# Tuning a minibinder against a DksA C4-type domain protein

The starting design is a 66-residue minibinder with three helices. It lays its second and third helices across a mostly helical face of its target, a DksA C4-type domain-containing protein from Desulfovibrionaceae.

Starting design: SREEERRLFRWLRSAVEEDVEVLQYALERIREYRREAAEGRPGGQPMLDALNEIARVLRRAFPALQ

Target: MSKKNLHATNFRKVLELFHDGRERDAESLLRIIQEDYLNMYEENKELRSQIKEVAEILDLAECMEFDGQKYWIDEDNEKTGPYCQVCYDRDGVLIRLQERAKHWECYSCQNLFVKMSTGNIIHKSRPKKESKPLLRLFS

In silico complex, binder last:
Amino acid sequence: MSKKNLHATNFRKVLELFHDGRERDAESLLRIIQEDYLNMYEENKELRSQIKEVAEILDLAECMEFDGQKYWIDEDNEKTGPYCQVCYDRDGVLIRLQERAKHWECYSCQNLFVKMSTGNIIHKSRPKKESKPLLRLFS
Amino acid sequence: SREEERRLFRWLRSAVEEDVEVLQYALERIREYRREAAEGRPGGQPMLDALNEIARVLRRAFPALQ
Repeated sequence: MSKKNLHATNFRKVLELFHDGRERDAESLLRIIQEDYLNMYEENKELRSQIKEVAEILDLAECMEFDGQKYWIDEDNEKTGPYCQVCYDRDGVLIRLQERAKHWECYSCQNLFVKMSTGNIIHKSRPKKESKPLLRLFS
Repeated sequence: SREEERRLFRWLRSAVEEDVEVLQYALERIREYRREAAEGRPGGQPMLDALNEIARVLRRAFPALQ
């Protein structure tokens, strides 16, 4: 069993060392406490940022659909898009495709996507309305 | 208060370590899938399926997210 957790009592020990006239020892302990506190603070801040990033990625993916070529976003029965598959798969970036006469074009990666016939519509009737967004619960 | 501060530090350390394991899993899986897609493996529906599976893992690990 480790007894090395000094954070909660460490400031009291610093004061005790000063009271005992051990000023160099008090200063050394204070520097250790300060460094540990700053490291913990920075680590917590970074982890909270990573939580937000992961939640945003996963919440977005729950609203996304793939039509065999490109992505669409379906929120509240409003479907937007299409978005470039290559940019999303590779970089996680949604780039709106630009419609041309015979294809869709991604201005970011220059890929082209052939326009689909109306007969290739994926029948998807699964509702996904009962889960809370991860971002809301983590914030 | 020093006692309250000590409890806060212990709670933060424990919560952070547990969250780090789950979050590192999720983040590394996302990065792996994107790296594989950049190397030519299929994306699209497999990508969405993988991301949604990761979300299910997170929801099980954090019941308050239900």

The binder's Val20, Leu23, Leu27 and Ile30 follow a hydrophobic strip formed by target Leu47, Ile51, Val54 and Ile57. Binder Arg34, Ala37, Gly44 and Met47 gather around target Tyr88 and Asp89, while the third helix covers target Leu58, Ala61 and Tyr71.

All structures and effects here come from comparing computed models, and none is measured. Each mutant is built on, and judged against, the best design so far, called the baseline.

## A38Y, M47N and Q66Y

Binder Ala38 rests on target Arg90, binder Met47 lies against target Asp89, and binder Gln66 grazes target Lys132 and Leu137. What happens when they become tyrosine, asparagine and tyrosine?

Prediction: The combination is computed to be strongly unfavorable, and the mutant cannot be placed reliably on the target. Crowding at position 38 or lost packing at 47 could be responsible, but the effects cannot be separated.

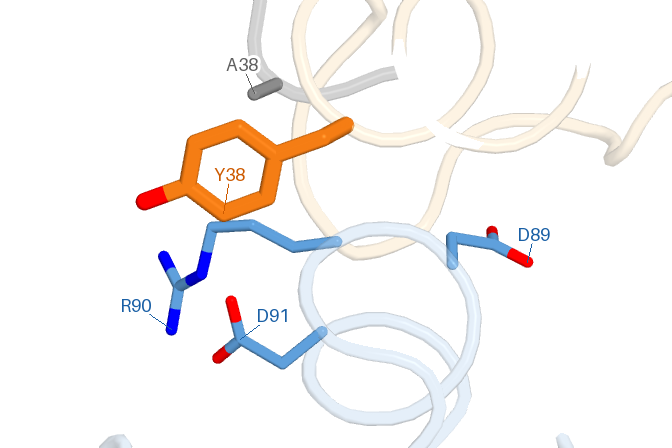
A38Y laid onto the baseline's pose near target Asp89, Arg90 and Asp91, with the old side chain gray, the new one orange and target residues blue. In every panel, a dashed line is a polar contact in that particular model; the text follows the consensus of the predictions, so the two can differ.

## E5R

Glu5, in the binder's first helix, has no stable contact with the target. Does reversing its charge matter?

Prediction: The mutant is predicted to bind more weakly. Arginine finds no partner either, though the binder shifts and its Leu51 meets target Ile57. These contacts do not explain the loss.

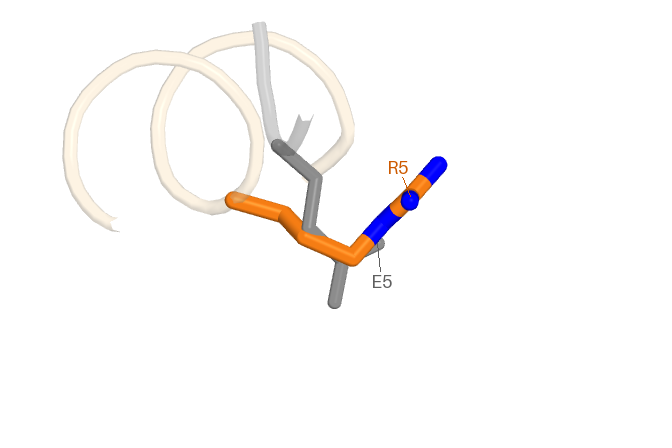
E5R, with no target residue near enough to draw.

## R2I

Binder Arg2 sits in the opening loop and holds nothing on the target. What does a hydrophobic isoleucine do here?

Prediction: The mutation is predicted to be neutral and is not kept. Isoleucine also stays unengaged, which probably explains the indifference.

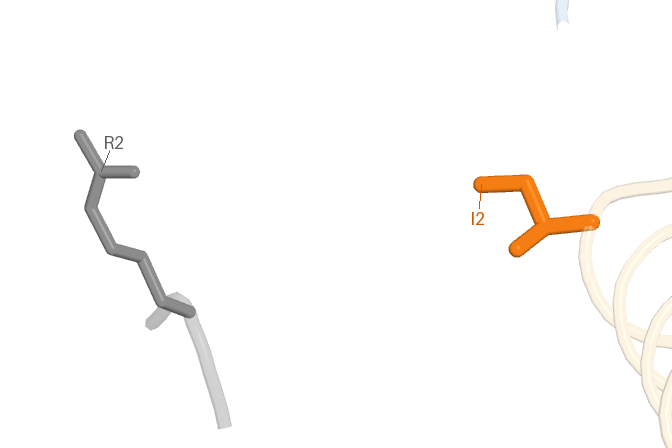
R2I, with no target residue in drawing range.

## A26M

Ala26, in the binder's second helix, lightly brushes target Val54. How does a longer methionine fare?

Prediction: A26M is predicted to be strongly deleterious. No dependable bound arrangement emerges. The alanine's light contact may reflect helices lying too close together to admit a long side chain.

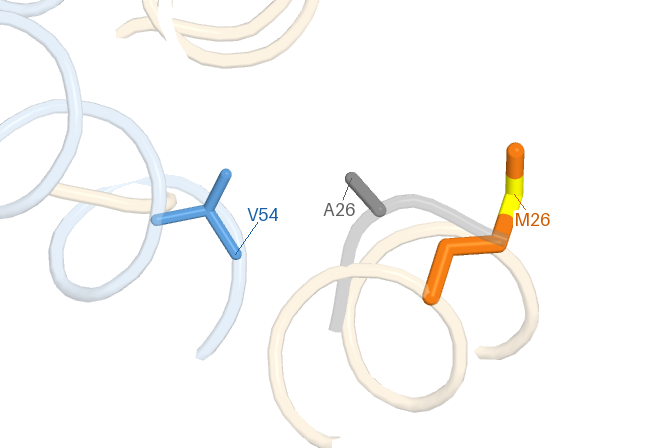
A26M laid onto the baseline's pose beside target Val54.

## L51K

Binder Leu51 nestles among target Leu58, Ala61 and Tyr88. What follows if it becomes lysine?

Prediction: The change is computed to be unfavorable. Of those partners, lysine keeps only target Ala61. The binder shifts, forming salt bridges from its Arg10 and Arg13 to target Glu62 and Asp59, but its Arg34 loses a hydrogen bond to the backbone of target Tyr88. A charge probably suits this nonpolar patch poorly.

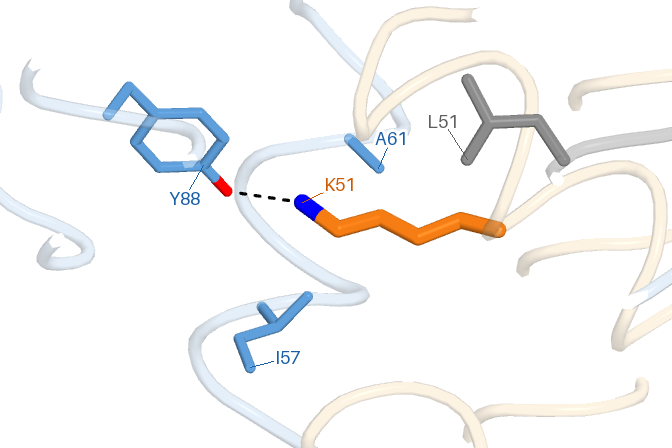
L51K among target Ile57, Ala61 and Tyr88.

## R6T

Arg6, in the binder's first helix, has no regular target partner. Does a small, uncharged threonine change anything?

Prediction: R6T is predicted to be neutral, so the baseline stays. Threonine makes no lasting contact either, suggesting that this position contributes little.

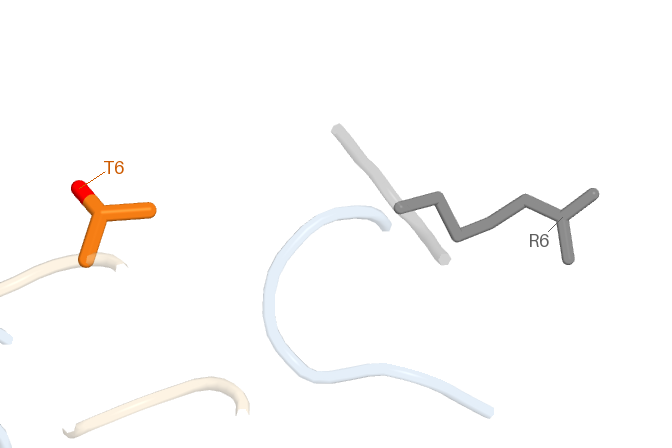
R6T, with no target residue close enough to show.

## P42L

Binder Pro42 lies in the loop between the second and third helices, without a steady target contact. What is the effect of leucine?

Prediction: This mutant is predicted to bind more tightly and becomes the baseline. Leucine only skims target Asp89, and some packing disappears elsewhere, including that of binder Leu51 on target Leu58. The contacts offer little explanation, though removing proline's backbone restriction may help the loop settle.

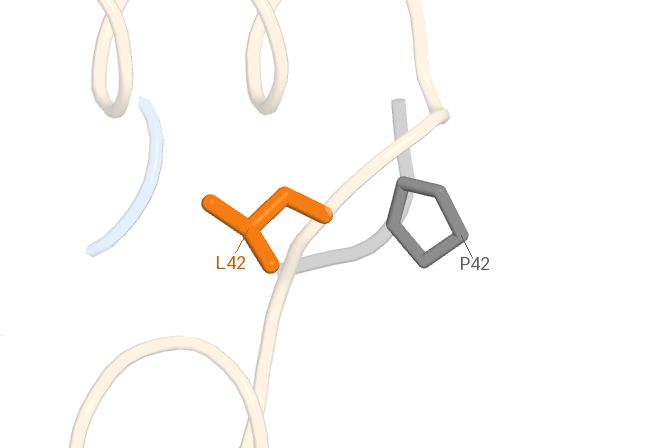
P42L, with no target residue near enough to draw.

## R59Y

Binder Arg59 forms a salt bridge with target Glu62 and leans on target Leu134 and Leu135. What happens with tyrosine in its place?

Prediction: The swap is computed to be strongly unfavorable. Tyrosine merely grazes target Lys132, and the binder shifts, its Arg34 no longer lying against target Tyr88. Losing the charge pair and the neighboring packing is the likely cause.

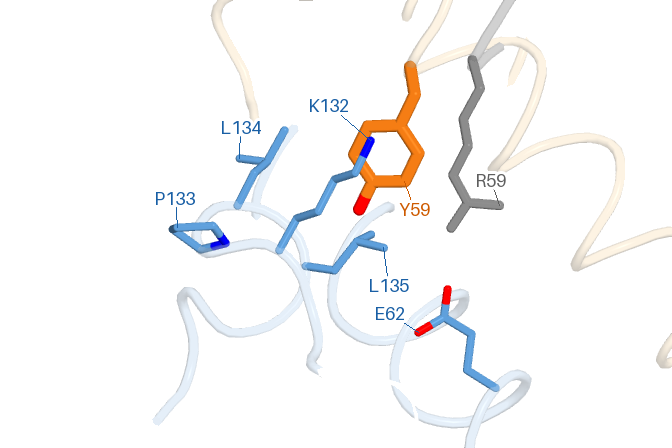
R59Y with target Glu62, Lys132, Pro133, Leu134 and Leu135.

## E4S

Glu4, in the binder's first helix, has no persistent target contact. How does serine compare?

Prediction: E4S is predicted to be beneficial and joins P42L in the baseline. Serine has no steady partner, but the pose adjusts and binder Leu51 regains target Leu58. Removing a negative charge may ease repulsion from nearby target Asp59.

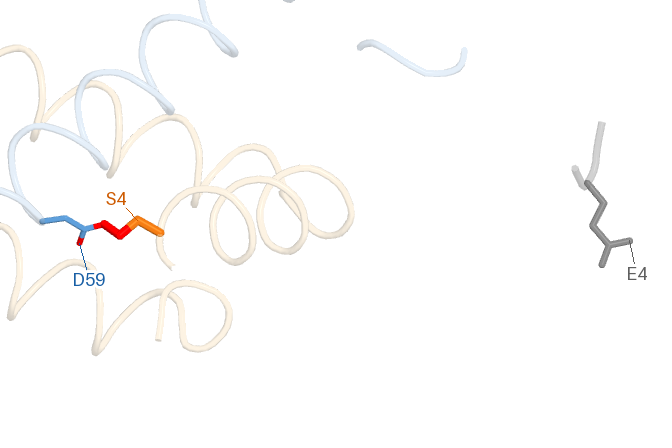
E4S near target Asp59.

## E5T

Binder Glu5 still lacks a stable partner on the target. What if this acid gives way to threonine?

Prediction: The mutant is predicted to bind more weakly. Threonine gains no steady contact, and binder Leu8 leaves target Ile51 as the pose shifts. The effect may be indirect, acting through the placement of the first helix.

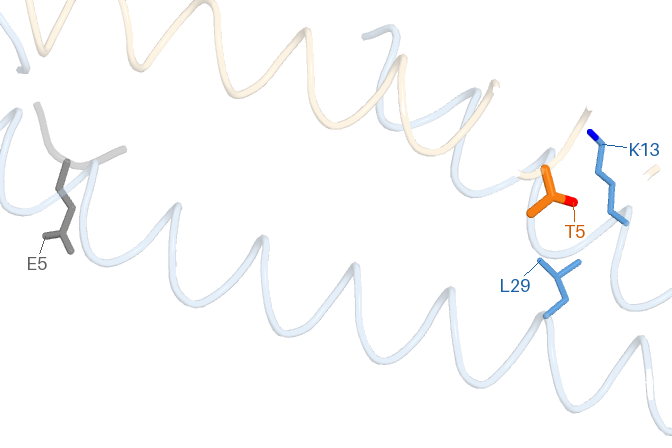
E5T with target Lys13 and Leu29.

## L27Q, I30L and L51R

Binder Leu27 covers target Gln50, Glu53 and Val54, binder Ile30 meets target Ile57, and binder Leu51 touches target Leu58, Ala61 and Tyr88. How do glutamine, leucine and arginine fare in their places?

Prediction: Together they are predicted to be strongly deleterious, leaving no trustworthy pose. Two polar side chains in the hydrophobic interface are a plausible cause. That fits L51K, although no single mutation can be blamed here.

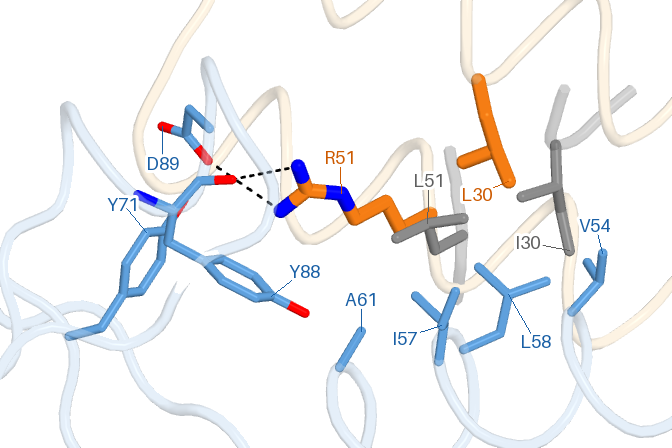
L51R and I30L with target Val54, Ile57, Leu58, Ala61, Tyr71, Tyr88 and Asp89.

## E5T, R13V and A55K

Binder Glu5 and Arg13 have no steady target contacts, while binder Ala55 rests on target Leu58. What do threonine, valine and lysine do together?

Prediction: The trio is computed to be favorable, and all three enter the baseline. In a shifted pose, binder Thr5 sits against target Ala55, Glu56 and Asp59, hydrogen bonding to the last through both side chain and backbone. Binder Val13 meets target Ile51, and binder Lys55 forms a salt bridge with target Glu62. Binder Leu8 moves from target Ile51 to target Ala55, Leu58 and Asp59.

The first helix appears to find a better seat, pairing nonpolar groups with the strip and hydrogen bond donors with an acid. Since E5T alone is unfavorable, the gain seems to need at least one of its companions.

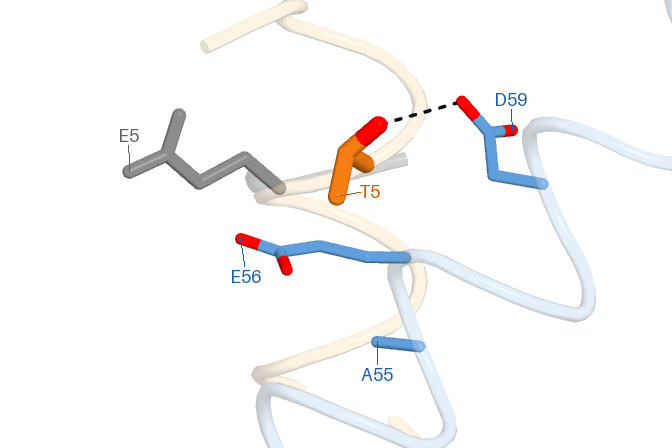
E5T beside target Ala55, Glu56 and Asp59.

## E53Y

Glu53, in the binder's third helix, makes no lasting target contact. Does an aromatic ring here make a difference?

Prediction: E53Y is predicted to be deleterious. Tyrosine stays unengaged while the binder shifts. Binder Arg31 gains a salt bridge to the target's own Glu53, but binder Thr5 and Leu8 lose some packing, which may outweigh it.

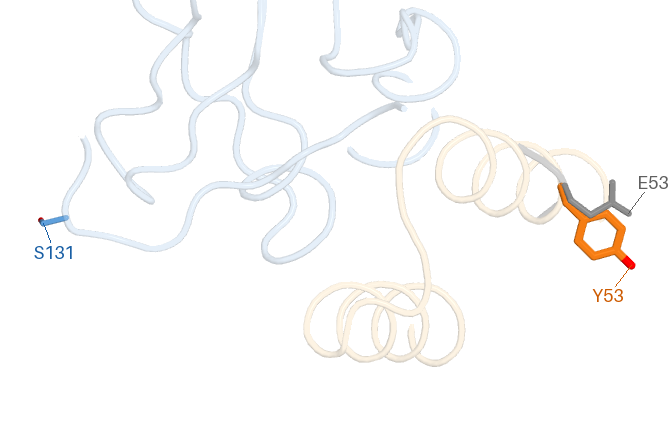
E53Y near target Ser131.

## A37W

Binder Ala37 lies against target Asp89. What happens when it grows into tryptophan?

Prediction: The mutant is predicted to bind far more weakly. Tryptophan reaches target Asp89 and Arg90, but with the binder in a different pose. The original arrangement probably has no room for so large a ring.

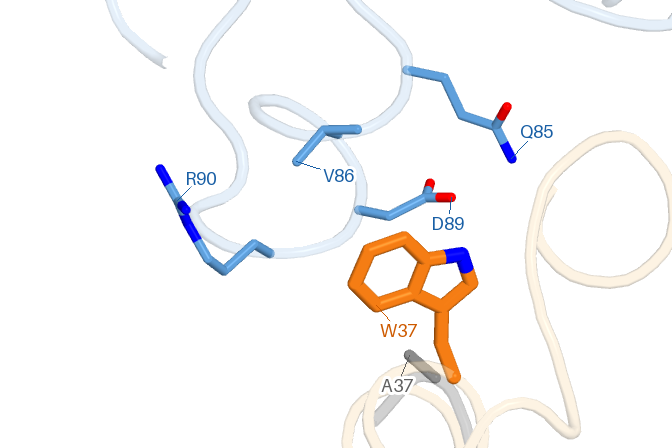
A37W with target Gln85, Val86, Asp89 and Arg90.

## Q45E

Binder Gln45 makes glancing contact with target Phe66. How does glutamate, similar in shape but charged, compare?

Prediction: Q45E is computed to be unfavorable. Glutamate forms a salt bridge with target Arg126, yet the pose shifts and binder Thr5 loses packing and its backbone hydrogen bond to target Asp59. The new charge pair apparently fails to repay those losses.

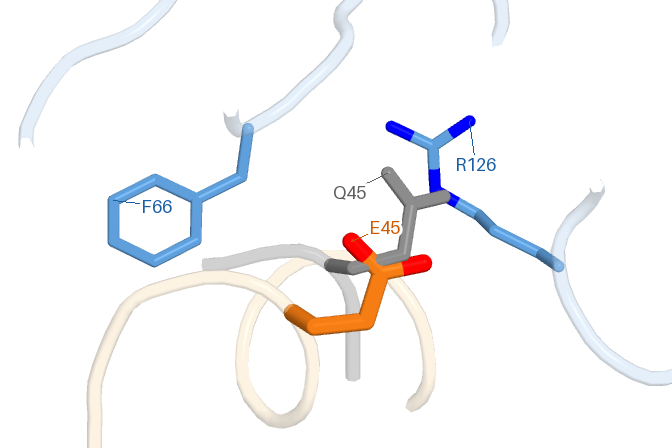
Q45E with target Phe66 and Arg126.

## L27H, I30V and R41K

Binder Leu27 touches target Gln50 and Val54, binder Ile30 touches target Ile57, and binder Arg41 has no steady partner. What comes of histidine, valine and lysine at these sites?

Prediction: The set is predicted to be deleterious. Histidine and valine keep the same partners, and lysine finds none. Binder Thr5 loses its backbone bond to target Asp59, and binder Ala26 parts from target Val54. A poorer fit along the strip is possible, but this mutant cannot single out a cause.

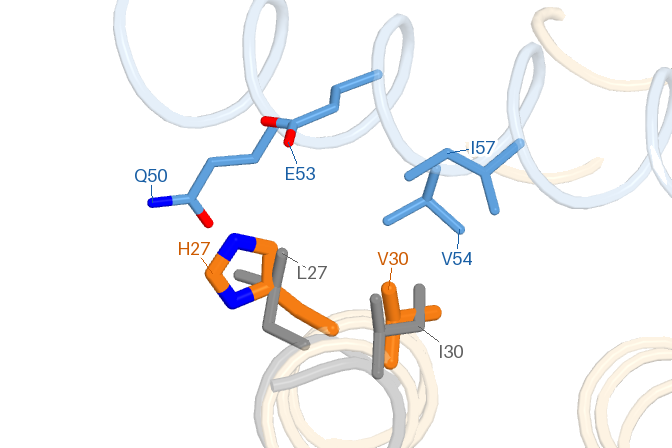
L27H and I30V with target Gln50, Glu53, Val54 and Ile57.

## R41K

Binder Arg41 sits in a loop with no firm hold on the target. What does lysine, which keeps the charge, do alone?

Prediction: By itself, R41K is computed to be unfavorable. Lysine has no steady contact, and binder Thr5 again loses its backbone bond to target Asp59, while binder Ser1 gains one. The contacts leave this distant effect unexplained, but the preceding loss need not come from L27H or I30V.

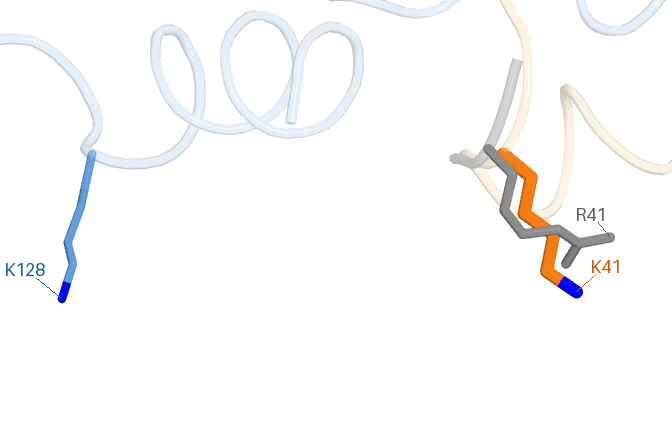
R41K near target Lys128.

## L8T, Q45Y and F62V

Binder Leu8 lies across target Ala55, Leu58 and Asp59, binder Gln45 brushes target Phe66, and binder Phe62 has no stable target contact. How do threonine, tyrosine and valine compare?

Prediction: This mutant is predicted to bind more weakly. Threonine retains only target Ala55, tyrosine skims target Gln85 and Asp89, and valine stays unengaged. As the pose shifts, binder Pro46 reaches target Phe66 and Tyr71, but binder Thr5 loses contacts. A looser first helix may be the cause, though no mutation is isolated.

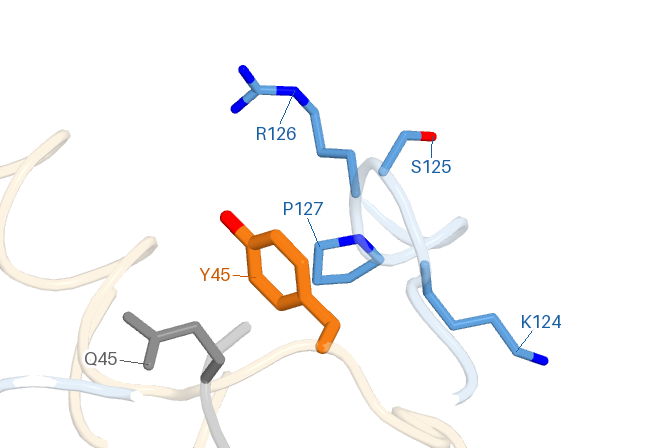
Q45Y with target Lys124, Ser125, Arg126 and Pro127.

## The final design

The best design carries E4S, E5T, R13V, P42L and A55K. It has a confidently modelled interface and is predicted to bind far more tightly than the starting design.

Final design: SRESTRRLFRWLVSAVEEDVEVLQYALERIREYRREAAEGRLGGQPMLDALNEIKRVLRRAFPALQ

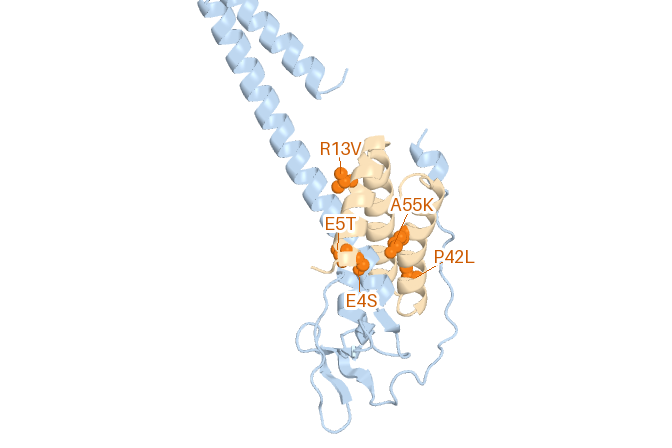
The final complex, with the target pale blue, the binder pale orange and side chains that differ from the start as orange spheres.

## What this target wants

The predictions favor nonpolar cover for target Ile51, Val54, Ile57, Leu58 and Ala61. All three binder helices supply it: Leu8, Phe9, Leu12, Val13 and Val16 in the first, Leu23, Ala26, Leu27 and Ile30 in the second, and Leu51 and Ile54 in the third. Binder Leu48 extends the cover to target Met64 and Tyr71.

Around that core, the favored design offers polar partners. The small hydroxyl residues at binder positions 4 and 5 hydrogen bond to target Asp59, and binder Lys55 pairs with target Glu62, although Thr5, Val13 and Lys55 are supported only as a set. Binder Arg34 bonds to the backbone of target Tyr88, and the backbone of binder Gly44 bonds to target Tyr71 and Asp89. In the binder's loop, the models prefer leucine to proline at 42 and arginine to lysine at 41.

The predictions disfavor bulk at binder positions 26 and 37, a positive charge at 51, and tyrosine at 53 or 59. They also caution against judging a mutation by one new salt bridge, since several mutants that gain one while loosening the binder's first helix are predicted to bind more weakly.